Mutating a minibinder against phosphoribosylformylglycinamidine synthase

The target is phosphoribosylformylglycinamidine synthase from an unclassified Elusimicrobiota bacterium, possibly just one domain of it.

Target sequence: MIIEIWTKEKYAASEDAGFIGRMAHAGLKVKAARLSRLYRVEGEFSRAEFERLGKELLTDPITEKYSLSQWKPGLKSAWRVEVWLKDSVTDVVGESVKGAIADVLGREPKTVRFGRAYYAACESEPKLKHAVVKTLVNEIVNKFKIEKI

Starting binder: SREEYEQILQYYQQQLENYLADLAEQARAQAAGIDDEEDREALVADALRDYHHVARLYRRRIERIERMIREQQQ

Predicted structure:
């Protein structure tokens, strides 16, 4: 199960502008952007338990929303960049969340991985890939994918 | 018991310190692969958000345990 968490539109302007500026430094014009955090939780939990993790553990209810399905941010002509640590690399955020889930639910998930999603409205996938490799990832420790949305 | 909750509290405080140290090391390793200084600074800023996220998760757990300790003092 992947839990996706994003800043409410009301509070997102600064982080969105920051990402757009970073892409511009890499030579990519991004018209609009949204960002999210991803938690891939593997374990024998009910849907109600996954809802509890999203609602009560992982999300700041004042500034953020969550979904157990992939977020659809309403961007036109956009791409989704998904970034994770490679499976062979220790995931410090994932390990902290694994411990937190065990404390909340009374049993440990098998694995927890932390990732990020970047939603970028732009016209050039090759330029987006170049910007991602230049600014968002270290290909020694990260894996990523880009998909049209 | 109160003693058990106090031992759990100390464990979580130590876990927070350990995770923050490991996260700092992970951030430096990720940034080392980036040649441009501005791009490195942007990646470090991303990692600082990870610090705040991890700290927030552990502080929530610490606060829950502290509340349990207070409730047992009645």
């Amino acid at each position: 199960m992947i839990i996706e968490i994003w800043t409410k539109e009301k509070y997102a302007a600064s982080e969105d502008a920051g990402f757009i500026g970073r892409m511009a430094h890499a030579g990519l014009k991004v018209k609009a952007a949204r960002l999210s955090r991803l938690y891939r939780v593997e374990g024998e939990f009910s849907r109600a338990e996954f809802e509890r993790l999203g609602k009560e553990l992982l999300t700041d209810p004042i500034t953020e929303k969550y979904s157990l399905s992939q977020w659809k941010p309403g961007l036109k002509s956009a791409w989704r960049v998904e970034v994770w640590l490679k499976d062979s690399v220790t995931d410090v955020v994932g390990e902290s969340v694994k411990g937190a889930i065990a404390d909340v639910l009374g049993r440990e998930p098998k694995t927890v991985r932390f990732g990020r999603a970047y939603y970028a409205a732009c016209e050039s996938e090759p330029k987006l890939k170049h910007a991602v490799v230049k600014t968002l990832v270290n290909e020694i420790v990260n894996k990523f994918k880009i998909e049209k949305i | 018991s109160r003693e058990e909750y106090e031992q759990i509290l100390q464990y979580y405080q130590q876990q927070l310190e350990n995770y923050l140290a490991d996260l700092a090391e992970q951030a430096r390793a990720q940034a080392a692969g980036i040649d441009d200084e501005e791009d490195r600074e942007a990646l470090v800023a991303d990692a600082l958000r990870d610090y705040h996220h991890v700290a927030r998760l552990y502080r929530r757990r610490i606060e829950r345990i502290e509340r349990m300790i207070r409730e047992q003092q009645q």

All structures and changes in binding described here were predicted, not measured.

1. E38Y+H53E, both in the binder's second helix, raised predicted affinity. Y38 kept glutamate's contact with target H25 and also lay against target R22, hydrogen bonding to its backbone. E53 preserved the hydrogen bond to target Y39 and added a salt bridge to target R37. Either mutation could explain the gain, and the pair became the parent, the design on which further mutations were made.

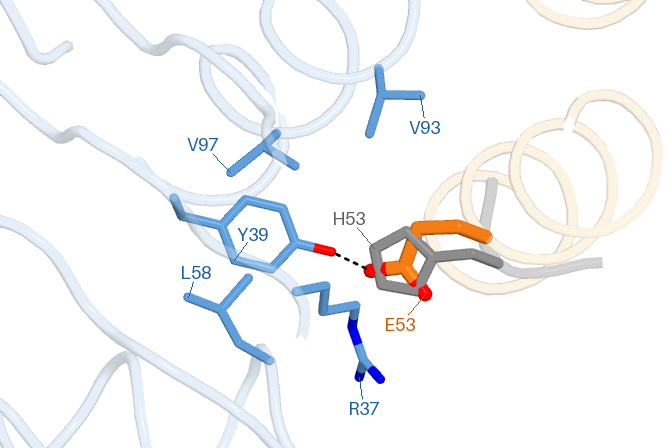
H53E near target R37 and Y39, with the old side chain gray, the new one orange and target residues blue. The close-ups each come from a single predicted structure, whose polar contacts are dashed; the text goes by what most predictions agree on, which may be fewer bonds.

2. D39Q+D50Y weakened the modelled interaction, so the parent stayed. These helix 2 aspartates had formed salt bridges with target K134 and R116, respectively. Q39 bonded to the target's backbone instead and Y50 rested against target F114 and R116, apparently too little compensation.

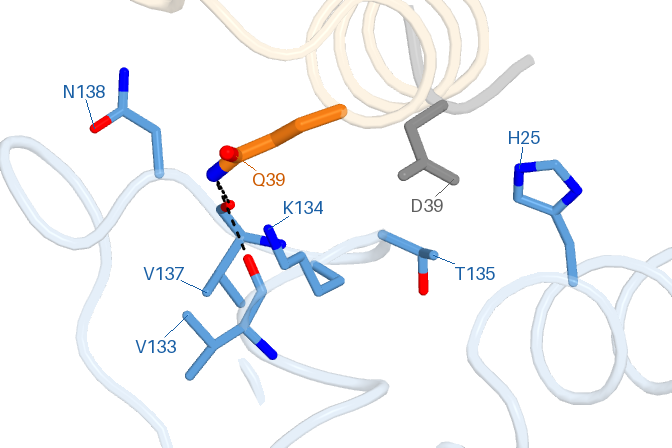
D39Q with target V133, K134, T135 and V137.

3. I34F+D36S+D39V ranked better and became the parent. In the loop between the helices, F34 reached target K134 and N138, where isoleucine had made no lasting contact, and S36 maintained the hydrogen bond to target H25. V39 sat against target T135 without the K134 salt bridge, so that charge pair was evidently dispensable in this combination.

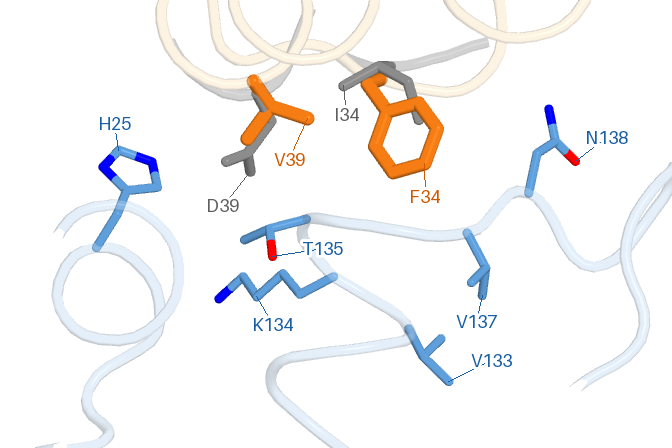
D39V and I34F with target K134, T135 and N138.

4. With R56F+R64Y, predicted binding was reduced. In helix 2, R56 had hydrogen bonded to the backbone of target L57 and L58, despite the like charge of target R37 nearby, while R64 had grazed target D103. Neither aromatic ring found a steady partner, and the pair was dropped.

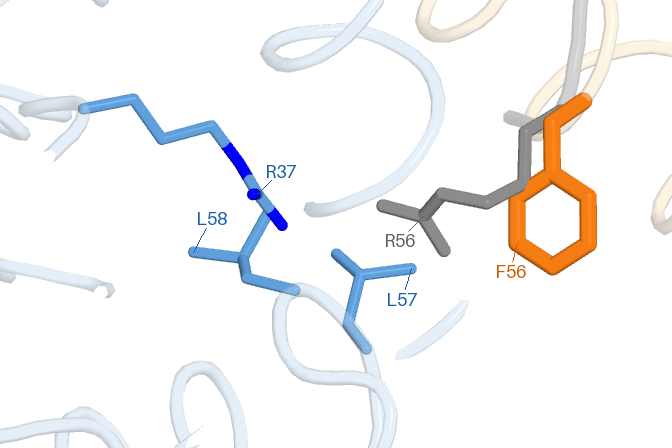
R56F near target R37, L57 and L58.

5. S36N+Y58I+R64N ranked far worse than the parent. N36 lost the loop's hydrogen bond to target H25, I58 in helix 2 hardly reached the target's S96 where tyrosine had rested, and N64 made no lasting contact. The losses cannot be apportioned among the three.

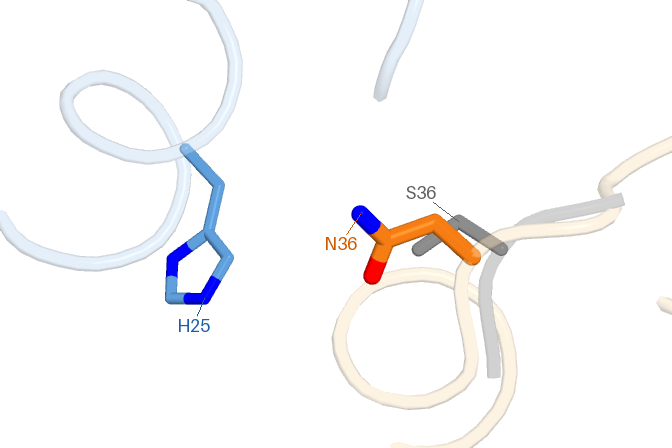
S36N beside target H25.

6. Predicted affinity fell with E53I+R61A. I53 touched target R37 and F114 but could form neither glutamate's salt bridge nor its hydrogen bond. Farther along helix 2, alanine gave up R61's contacts with target G99 and A100 and its salt bridge to target D103. The parent was kept.

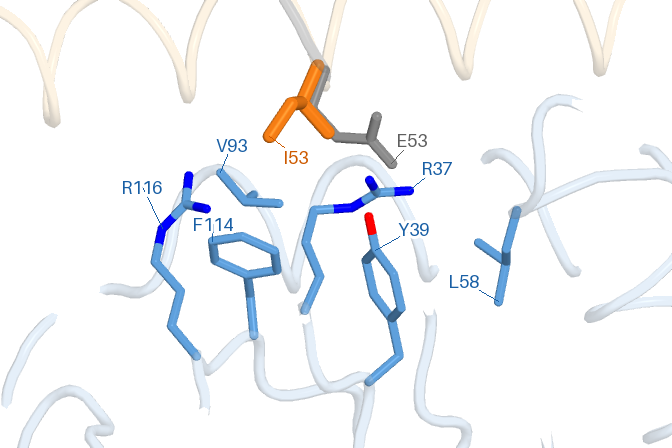
E53I among target R37, Y39 and F114.

7. Q30P+F34Y+R61A ranked far worse, and the binder could not be placed reliably. Q30, in helix 1, had hydrogen bonded to target N138 and N142, with F34 also meeting N138 and R61 pairing with target D103. Proline may have distorted the helix, but without a trustworthy structure that is conjecture.

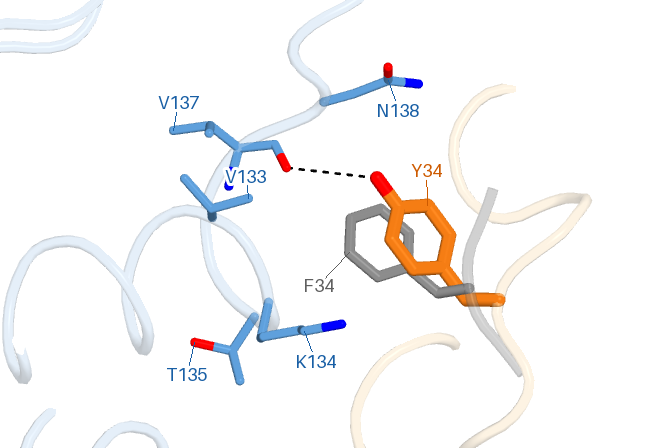
F34Y with target K134 and N138.

8. D46E+R60K left predicted binding essentially unchanged, and the parent stood. In helix 2, the longer E46 retained the salt bridge to target R22 and reached target R116 and Y118. K60 still bonded to the backbone of target E56 but let go of target L57. Both positions seemed to tolerate a swap that preserved charge.

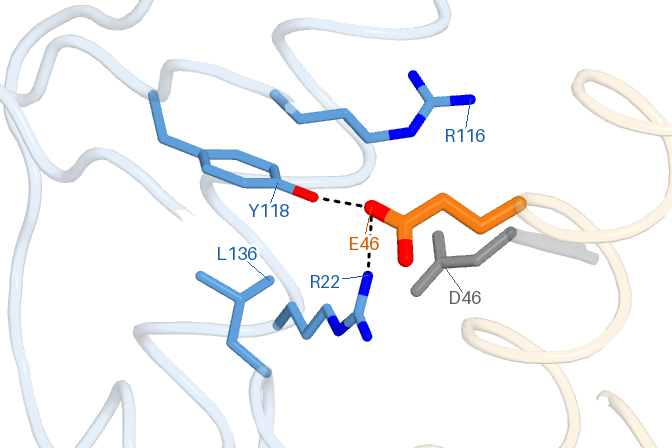
D46E with target R22, R116 and Y118.

9. R56T+R64K ranked about level with the parent and was not adopted. Neither new residue held a steady contact. Losing R56's bonds to the target backbone may have been offset by removing its positive charge from beside target R37, although candidate 4 had made the same trade and fared worse. The contacts leave that difference unresolved.

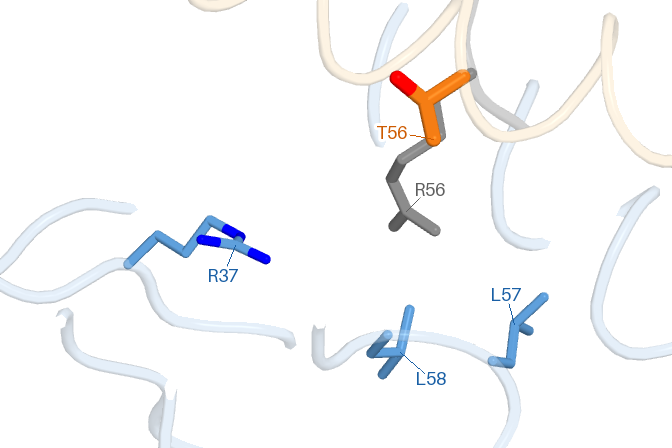
R56T near target R37, L57 and L58.

10. The modelled interaction got weaker with L23N+E53Q, which was discarded. Polar N23 abandoned the hydrophobic contact that leucine made from helix 1 to target V92, and binder Y19 lost contacts nearby. Q53 still hydrogen bonded to target R37 and Y39, but without a charge. Either change could have been costly.

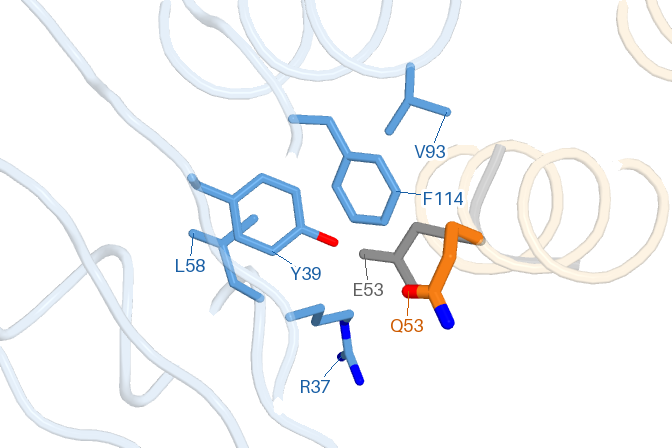
E53Q with target R37 and Y39.

11. D22K+Q30L+D46W lowered predicted affinity and was set aside. The binder shifted, with W46 settling against target L85, V89 and V141 in place of the salt bridge to target R22. In helix 1, K22 leaned more fully on target V92, but L30 lost the hydrogen bonds to target N138 and N142. New hydrophobic contacts apparently did not make up for the old arrangement.

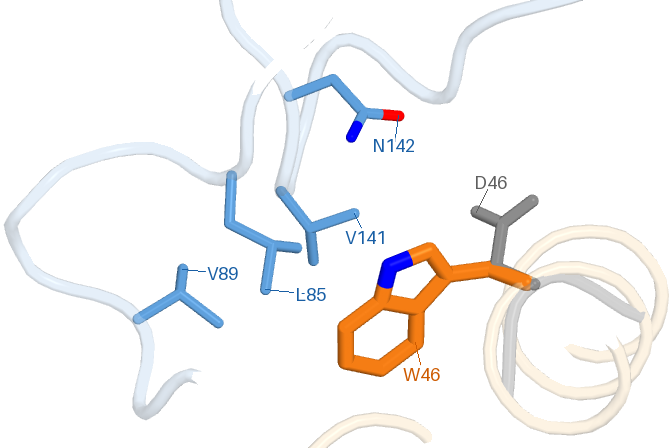
D46W near target L85, V89 and V141, with the old binder laid onto the new pose.

12. E53D+Y58M+R64H was expected to hurt binding, so the parent remained. The shorter D53 formed salt bridges with target R37 and R116, but lost the hydrogen bond to target Y39 and lay near the like charge of target E64. M58 still met target S96, while H64 had no steady partner. Binder Y19 and L23 also lost contacts, obscuring the cause.

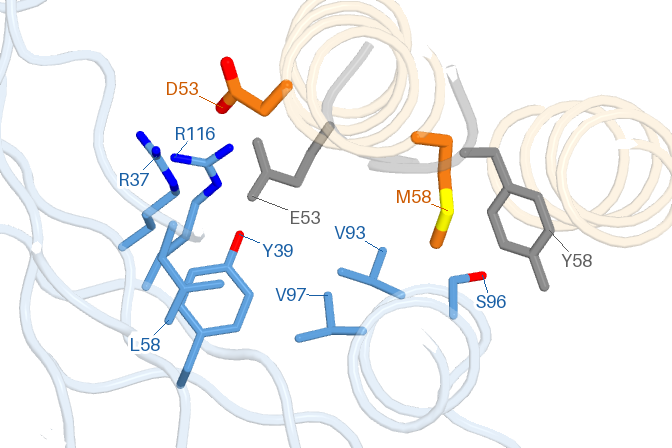
E53D and Y58M with target R37, Y39, S96 and R116.

13. Y38E+A42E+D46E ranked far worse. E38 merely brushed target G21 and H25, giving up tyrosine's backbone hydrogen bonds and its hold on target R22. One turn along, E42 touched target G18 as well as R22. E46 made the contacts it had in candidate 8, where it was tolerated, so suspicion falls on the other two mutations or on the crowding of negative charge.

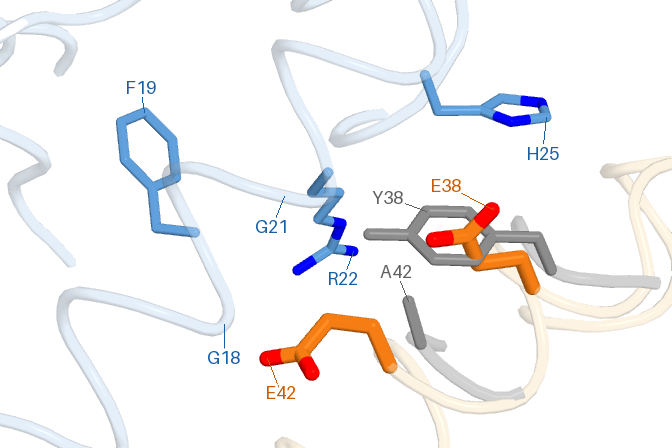
Y38E and A42E with target G18, G21, R22 and H25.

14. Predicted binding declined with R56Y+L57A, and neither was kept. Y56 only skimmed the target, without arginine's backbone bonds. The binder's L57 had nestled against the target's L57 and V97, and alanine was probably too small to cover that hydrophobic patch.

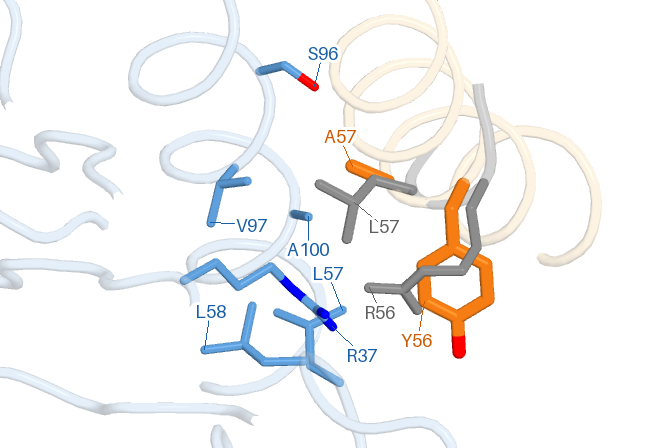
L57A and R56Y with target L57, L58 and V97.

15. Q30E+L43Q ranked below the parent. In helix 2, Q43 gained a hydrogen bond to the backbone of target L136, which leucine had only grazed. E30, however, lost the bonds to target N138 and N142, and binder Q26 and Y38 each lost a bond to the target backbone. Those losses plausibly outweighed the gain.

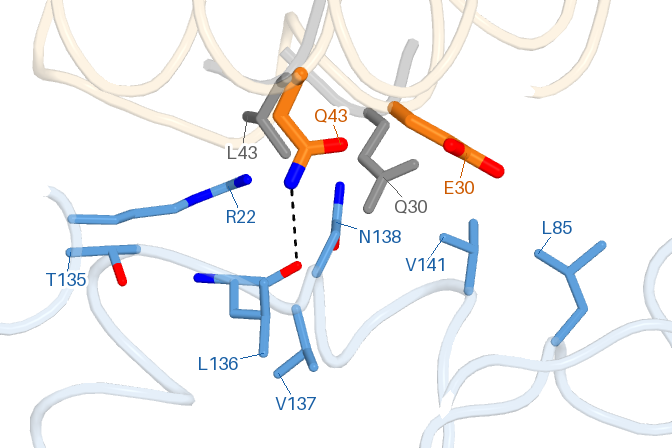
Q30E and L43Q with target L136, N138 and V141.

16. D46R+R56H+R64N ranked far worse and yielded no dependable model of the complex. D46 had paired with target R22, so arginine there could bring repulsion, especially with target R116 close by. R56's bonds to the target backbone and R64's light touch on target D103 were also at stake, leaving the cause uncertain.

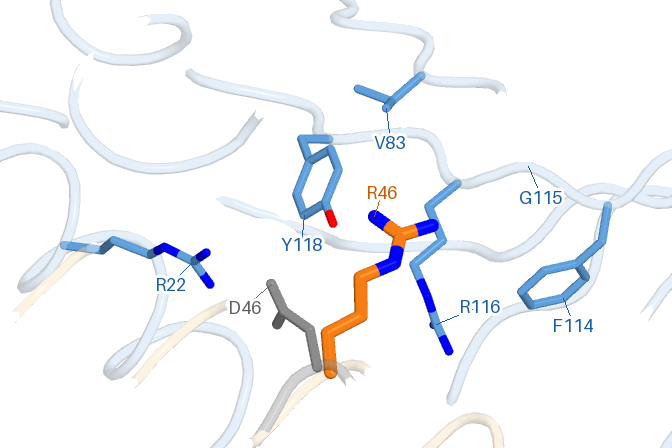
D46R near target R22 and R116, with the variant laid onto the earlier design's pose.

17. F34W+Y38F sharply reduced predicted binding and was rejected. W34 kept the loop's contacts with target K134 and N138 and added V137. F38 still lay against target R22 and H25 but, lacking a hydroxyl, no longer bonded to the backbone of target G21 and R22. That hydroxyl may matter, though the bulkier tryptophan or binder R61's lost contacts could share the blame.

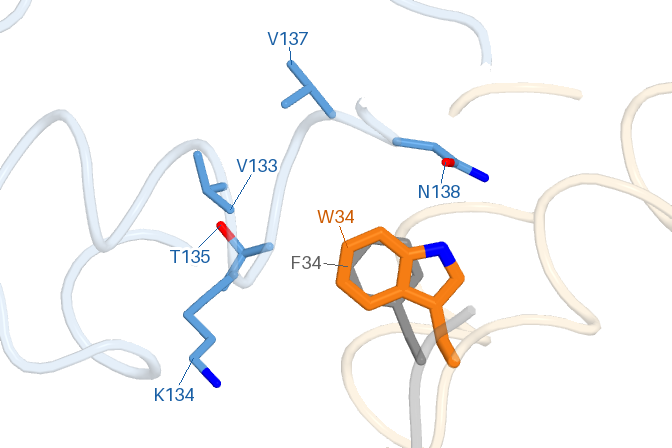
F34W with target K134, V137 and N138.

18. E6Q+D22L made predicted affinity much higher and became the parent. In helix 1, L22 settled against target T90 and V92, where aspartate had only brushed V92. Position 6 made no steady contact before or after, so hydrophobic burial by L22 is the likelier explanation, though it was not tested alone. The gain came despite E53 losing its salt bridge to target R37.

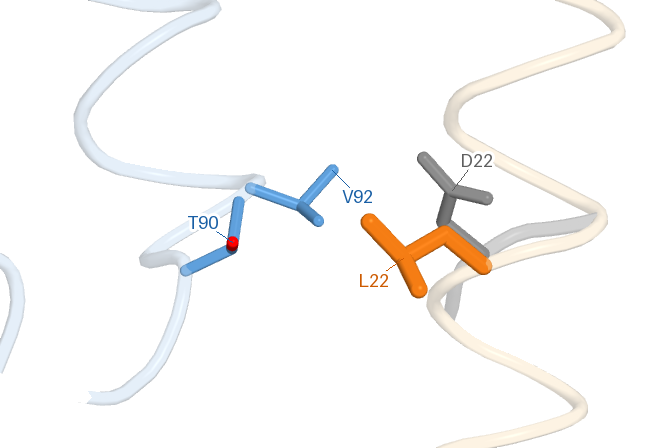
D22L with target T90 and V92.

Candidate 18 was the best design overall, ranking far above the start and giving a confidently predicted interface. It carried E6Q+D22L+I34F+D36S+E38Y+D39V+H53E.

Final binder: SREEYQQILQYYQQQLENYLALLAEQARAQAAGFDSEYVREALVADALRDYHEVARLYRRRIERIERMIREQQQ

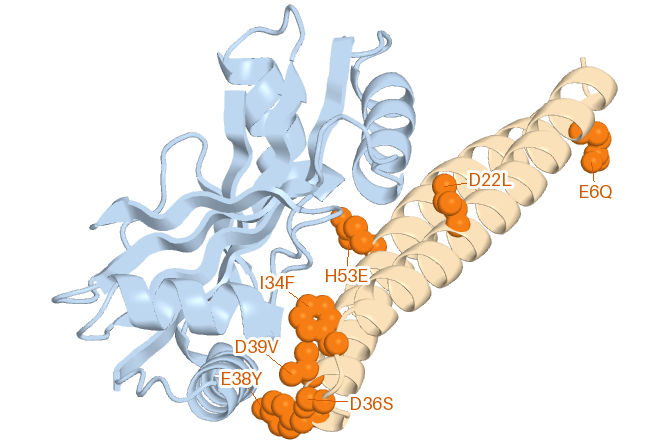
The final complex, with the target pale blue, the binder pale orange and side chains that differ from the start as orange spheres.

The predictions favor a binder that covers target V92 with hydrophobic side chains: Y19, L22, L23 and V54. They also favor leucine at binder 57 against target L57 and V97, tyrosine at 58 against target S96, and F34 and V39 around target T135.

The preferred polar partners are glutamine at binder 30 for target N138 and N142, serine at 36 for target H25, tyrosine at 38 for target R22 and its backbone, and glutamate at 53 for target Y39. Acids at binder 46 and 50 suit target R22 and R116, and arginine at 61 suits target D103.

The changes to avoid are bulky or positive replacements for those acids, small residues at 57 or 61, a polar residue at 23, aromatics at 56, and the loss of Q30 or Y38. Every candidate combined mutations, so each of these preferences is an inference about the predictions.